The target is the DUF35 domain-containing scaffold protein of Methanocaldococcus jannaschii.

Target sequence: MGIKYLLRDKMVVRSWRHIKERYCLIGVRCKNCGTVYFPSREICPKCRRKTEFEEIKLSGKGKVYTYSVVHVAPKDFEKQAPYVIAIIELEEGARITGQIVDCKPEDVYIGMQVEAVFRRIKEDGDDGVITYGYKFKPIEN

Starting binder sequence: HRRERNMIEFQDRLFRLLEQQHQAIQAVRREGGPDAQQRIQEIHRQYARQIDQLFREFGPAAMYFFFVNQ

In silico complex, binder last:
Amino acid sequence: MGIKYLLRDKMVVRSWRHIKERYCLIGVRCKNCGTVYFPSREICPKCRRKTEFEEIKLSGKGKVYTYSVVHVAPKDFEKQAPYVIAIIELEEGARITGQIVDCKPEDVYIGMQVEAVFRRIKEDGDDGVITYGYKFKPIEN
Amino acid sequence: HRRERNMIEFQDRLFRLLEQQHQAIQAVRREGGPDAQQRIQEIHRQYARQIDQLFREFGPAAMYFFFVNQ
């Protein structure tokens, strides 16, 4: 329905389970200890047991925890090399791996403020599905 | 499926390399000294080589899984 133009029939079931997490940046908060995780999980690592979780919409804002410049690109992404892969620590505390975009690799530093943005990732053929995902860009001051 | 398992392994190894890099950089920052920035740059180069090898090992599909499954 609202997402069928992003997915083909053959891939709908597998991708559907993760679509909410990819497009809405939905994490979970442990009701026992308050720790926020992304992606969702059944066992809280901090409490070391199965707990109740509530869904939480993550802001997508955070800082570069660490990063690396990658010079290898897959066939469909050849023009994007070099690109920056980072761990982002979101302001809610969750850590997520993502690509830093909209800046030169040499301008990235640990602690740089970033925010999540949608970006087109890949188009499958002439009638294929365009895949979107979160990437992270610097927050301009 | 085998491709999904390989991409889960890729994501775990990538996160582990980045976390190890962070820990090494923070240790240099705590120690300080006149050569701290040069030592941090060397850590970046060392881990960048390992991460490049990781992407080569898992091939073109690694980037697709990385962006689609986040």

All structures and binding changes described here are computational predictions rather than experimental observations.

## Round 1

H44N+D52Q, both in binder helix 2, is computed to be probably unfavorable, and the starting design remains the parent. H44 lies against target Y67, whereas the smaller N44 finds no lasting partner. Q52 still touches target V72 but lacks the hydrogen bond from D52 to the target H71 backbone. The binder also shifts, drawing its L18 away from target T66 and Y67, so several losses may contribute.

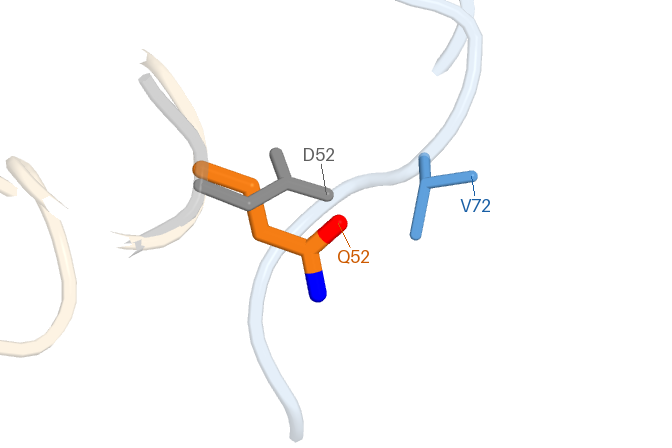
D52Q beside target V72, with the old binder laid onto the new pose, the old side chain gray, the new one orange and target residues blue. Dashes in these pictures mark polar contacts in a single prediction; only those that persist from model to model count as bonds in the text.

## Round 2

D52N+P60A+F66L+V68H is computed to be about neutral and is not kept. N52 preserves the contacts of D52. In helix 3, A60 grazes the target, while L66 keeps target I85, loses T97 and adds a backbone hydrogen bond to K135. H68, in the terminal loop, meets target F77. The pose moves and packing on target I110 and Y67 is reduced, which may offset the gains.

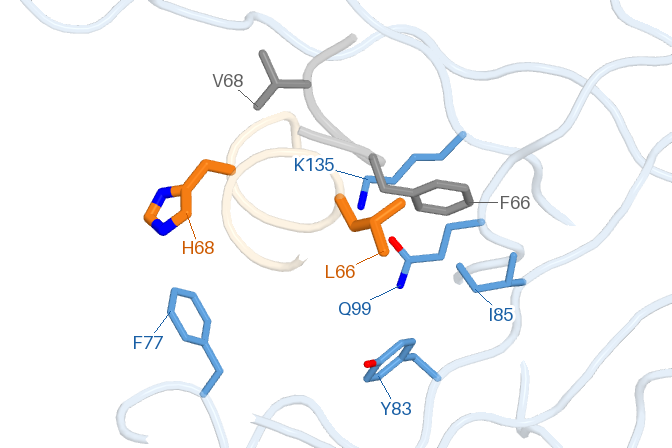
F66L+V68H with target F77, Y83, I85, Q99 and K135, the old binder overlaid on the new pose.

## Round 3

F67Q+V68D, in the terminal loop, has a positive predicted effect and gives a new parent. Both old hydrophobic residues only skim the target. In a shifted pose, Q67 rests against target K135 and forms a backbone hydrogen bond to Q80, while D68 lies loosely near target R120 and K122. An acid may suit these basic neighbors, although neither swap is tested alone.

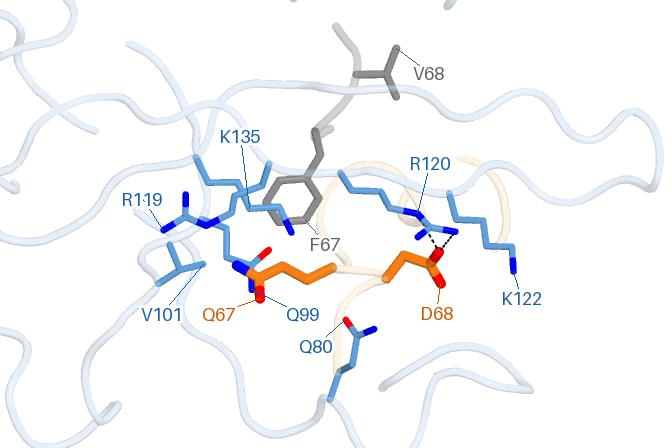
F67Q+V68D near target Q80, R120, K122 and K135, the old binder overlaid on the new pose.

## Round 4

I8R+Q38R+H44M+D52N is computed to be favorable, and all four swaps are carried forward. R8 in helix 1 and R38 in helix 2, like their predecessors, make no persistent target contact. M44 retains packing on target Y67, a ring well suited to a flexible nonpolar partner. N52 keeps the contacts of D52 and adds packing on target V70 and a hydrogen bond to the V72 backbone. Its amide can both donate and accept hydrogen bonds, which may help, but the same swap was part of the neutral round 2.

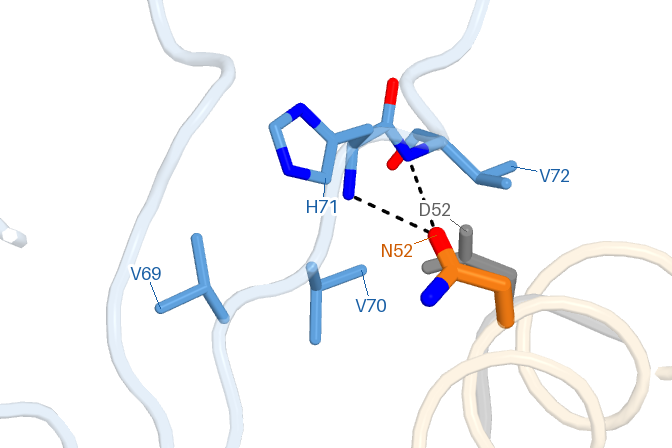
D52N alongside target V69, V70, H71 and V72.

## Round 5

For E19W+Q21A+N52I+Y64L, the predicted effect is strongly negative, and the parent stands. In the parent's helix 1, E19 hydrogen-bonds to target Y65 and pairs with R95, while Q21 bonds to target T66 and the Y67 backbone. The swaps remove these polar groups, the N52 amide and the helix 3 tyrosine that touches target E123. The variant cannot be placed reliably, so its contacts offer no explanation.

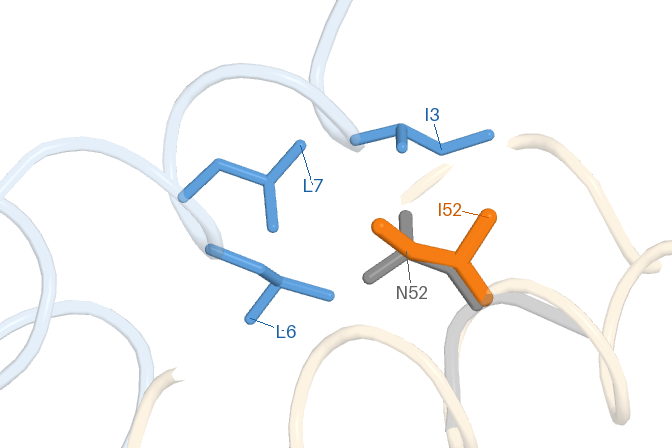
N52I with target I3, L6 and L7, the old binder overlaid on the new pose.

## Round 6

R29Y+F55W is computed to be probably unfavorable and is set aside. In helix 1, Y29 loses the faint contact of R29 with target I110. In helix 2, F55 sits among target V70, V72, Y83 and I85, and W55 keeps all but Y83. The pose shifts and binder M63 leaves target P74, suggesting that the larger ring is awkward to accommodate.

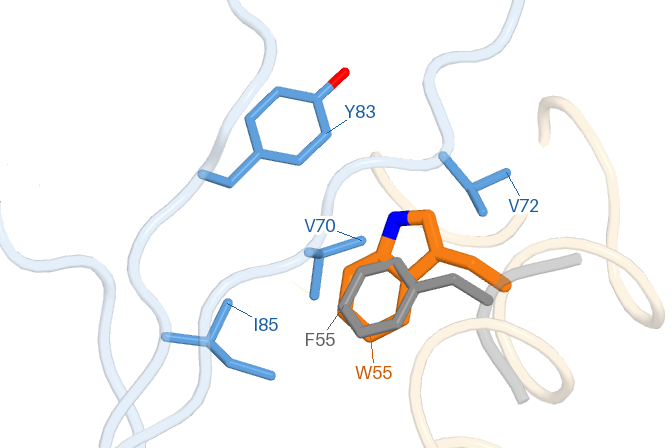
F55W among target V70, V72, Y83 and I85.

## Round 7

Q21I+H22K+I25L+D68T leaves predicted binding about the same, and the parent is retained. The helix 1 swaps give up the hydrogen bonds of Q21 and H22 to target Y65 through Y67 and loosen contact with target I110. In the loop, T68 settles against target R119 and K135, where D68 made only light contact. Either the changes balance, or those hydrogen bonds contribute little.

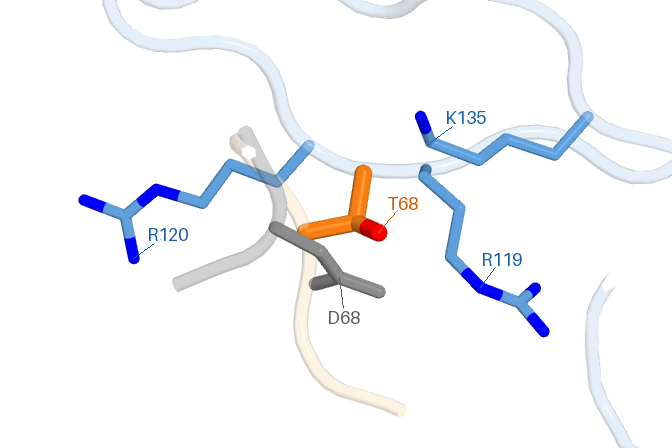
D68T with target R119, R120 and K135.

## Round 8

The predicted effect of Q53A+Q67F is about neutral, so neither swap is adopted. Position 53, in helix 2, has no stable target contact before or after. Q67 touches target F77 in the parent, and F67 extends to P74, Q80 and Y83 as well. Binder I25 meanwhile loses target I110. The broader loop packing brings no evident net benefit.

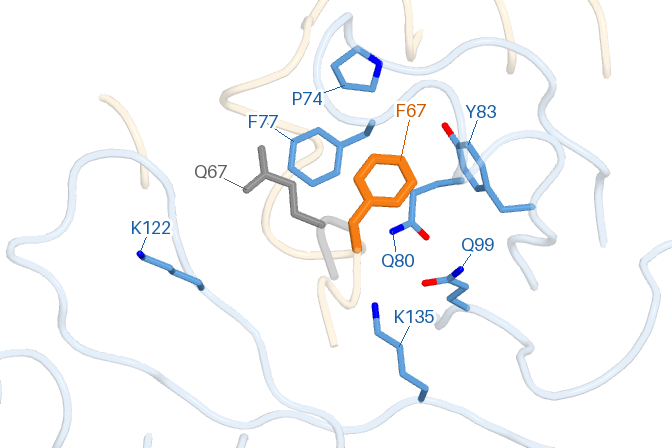
Q67F near target P74, F77, Q80 and Y83.

## Round 9

M44N+F66N is computed to be unfavorable and is dropped. As in round 1, N44 loses target Y67. N66 exchanges nonpolar packing on target I85 for hydrogen bonds to T97 and Y134, and the shifted binder loses its Q21 hydrogen bonds. The new polar contacts apparently do not repay these losses, perhaps because an amide must shed water to make them.

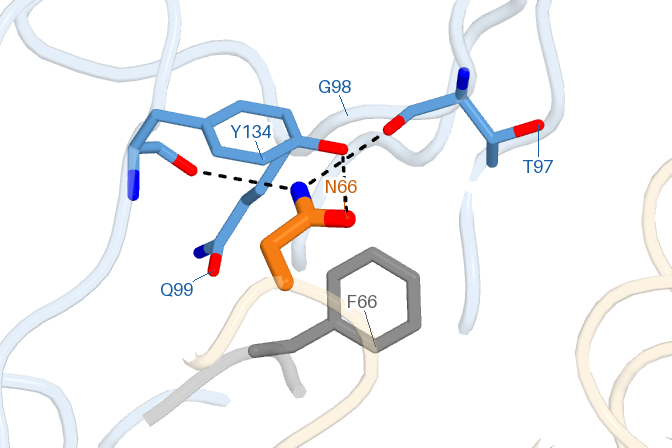
F66N with target T97, G98, Q99 and Y134, the old binder overlaid on the new pose.

## Round 10

F15Y+L18N, both in helix 1, has a strongly negative predicted effect, leaving the parent in place. Y15 touches target I87 just as F15 does. L18 lies against target T66, Y67 and I87, whereas N18 loses Y67 and gains a hydrogen bond to S68. Both swaps bring polar groups toward the hydrophobic target I87, which may cost more than the modest contact changes suggest.

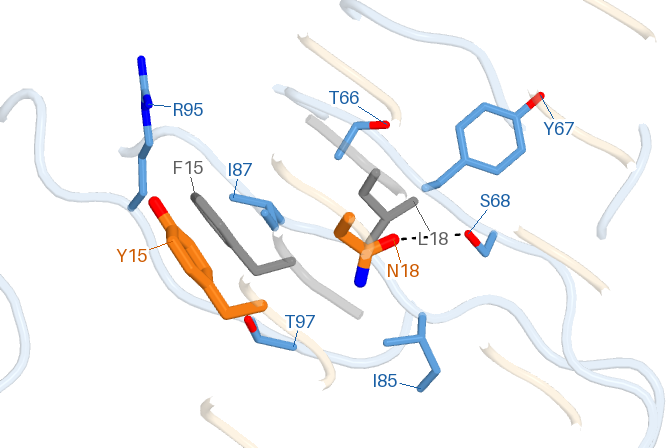
F15Y+L18N near target T66, Y67, S68 and I87.

## Round 11

Q21Y+N52L is computed to make little difference and is not carried forward. Y21 leans on target S68 in place of the Q21 hydrogen bonds. In the shifted pose, L52 lies along target V72, A73 and P74 without the backbone bonds made by N52. Nonpolar contact may therefore substitute for hydrogen bonding at these positions.

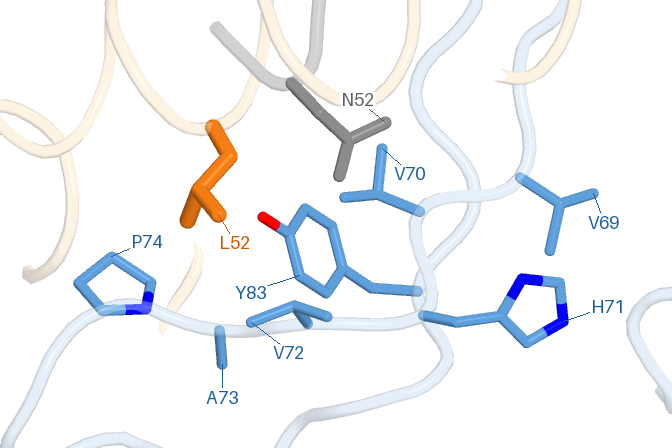
N52L near target V70, H71, V72, A73 and P74.

## Round 12

With F55Q+F66Q, the predicted effect is negative, and the parent is unchanged. Q55 keeps target V70 and hydrogen-bonds to Y83 but loses V72 and I85. As the binder moves, Q66 also leaves target I85, for R22 and the Y134 backbone. Removing both rings plausibly leaves this hydrophobic surface poorly covered.

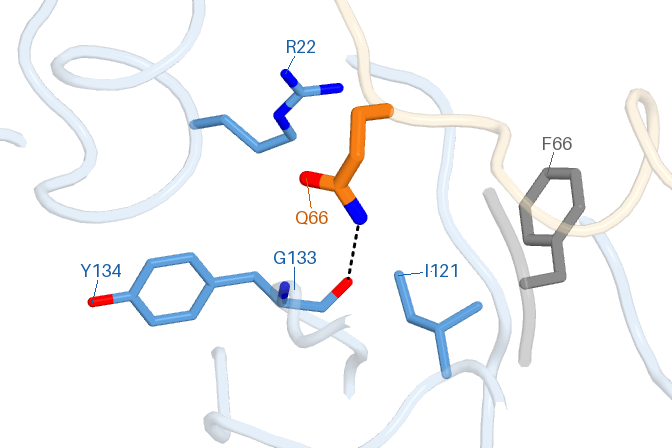
F66Q with target R22, I121, G133 and Y134, the old binder overlaid on the new pose.

## Round 13

L18N+M44L is computed to be strongly unfavorable and is discarded. Both parent residues touch target Y67, but no dependable pose emerges for the variant. L18N has now accompanied a large decline with different partner swaps, which points to a need for nonpolar packing there without clearing M44L.

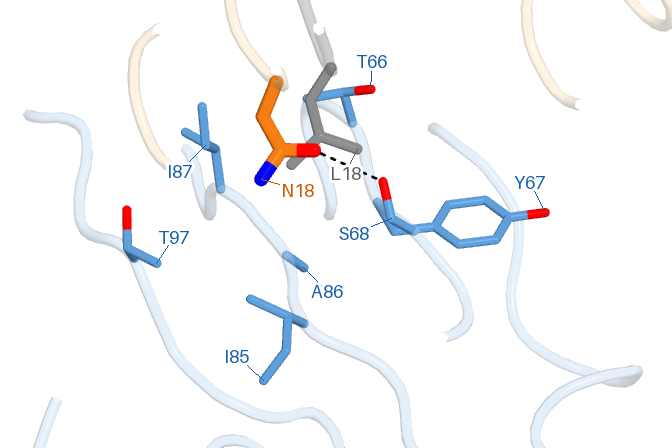
L18N with target T66, Y67, S68, I85 and I87.

## Round 14

F15W+Q67L has a slightly positive predicted effect, and this variant becomes the parent. W15 keeps target I87 and extends its larger ring to R95. L67 adds target Q80 and Y83 to the existing F77 contact. Binder M63 and Y64 also gain packing along target V72 through P74, although N52 loses its contacts with V72. Wider nonpolar coverage may explain the small gain.

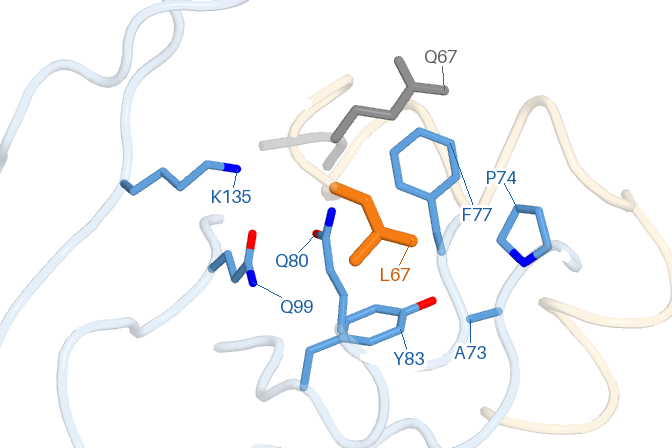
Q67L near target P74, F77, Q80 and Y83.

## Round 15

W15Y+L18I+R56Y+F66Y is computed to be strongly unfavorable and is not kept. Local contacts scarcely explain this: Y15 retains its partners, I18 adds target I85, Y56 in helix 2 adds target A73 and P74, and Y66 loses only target Q99. However, the pose shifts, breaking the hydrogen bonds from binder E19 to target Y65 and from binder Q21 to target T66. The beta-branched isoleucine or the new hydroxyl groups may fit poorly.

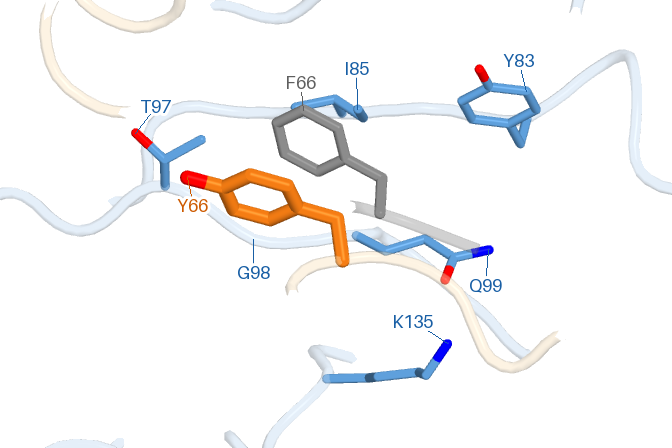
F66Y near target I85, T97, G98, Q99 and K135, the old binder overlaid on the new pose.

## What the predictions favor

The best design comes from round 14 and is predicted to bind far better than the start. It carries I8R+F15W+Q38R+H44M+D52N+F67L+V68D.

Final binder sequence: HRRERNMREFQDRLWRLLEQQHQAIQAVRREGGPDAQRRIQEIMRQYARQINQLFREFGPAAMYFFLDNQ

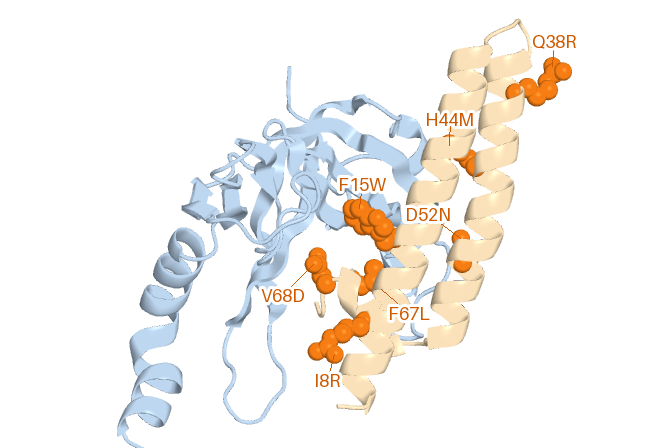
The final complex, with the target pale blue, the binder pale orange and side chains that differ from the start as orange spheres.

The predictions favor nonpolar coverage of the target's strands, although combined swaps make each positional preference an inference. In helix 1, this means leucine at 18 against target T66, Y67 and I87, and tryptophan or phenylalanine at 15 against I87. Methionine or histidine at 44 covers target Y67. Phenylalanines at 55 and 66 share target I85, with leucine apparently tolerated at 66. Binder M63, Y64 and L67 extend the interface around target P74 and F77.

Polar contacts surround this core. Binder E19, Q21 and H22 engage target Y65 through Y67, and binder N52 bonds to the backbone of target V69 and H71. Binder E19 and D68 pair with target R95 and K135, respectively. Positions 21, 22, 52, 67 and 68 accept other chemistry in some combinations. The predictions argue against asparagine at 18 or 44 and amides at 55 or 66 and, less certainly, against tyrosine at 15, isoleucine at 18, tryptophan at 55 and removal of the polar groups at 19, 21 and 52 together.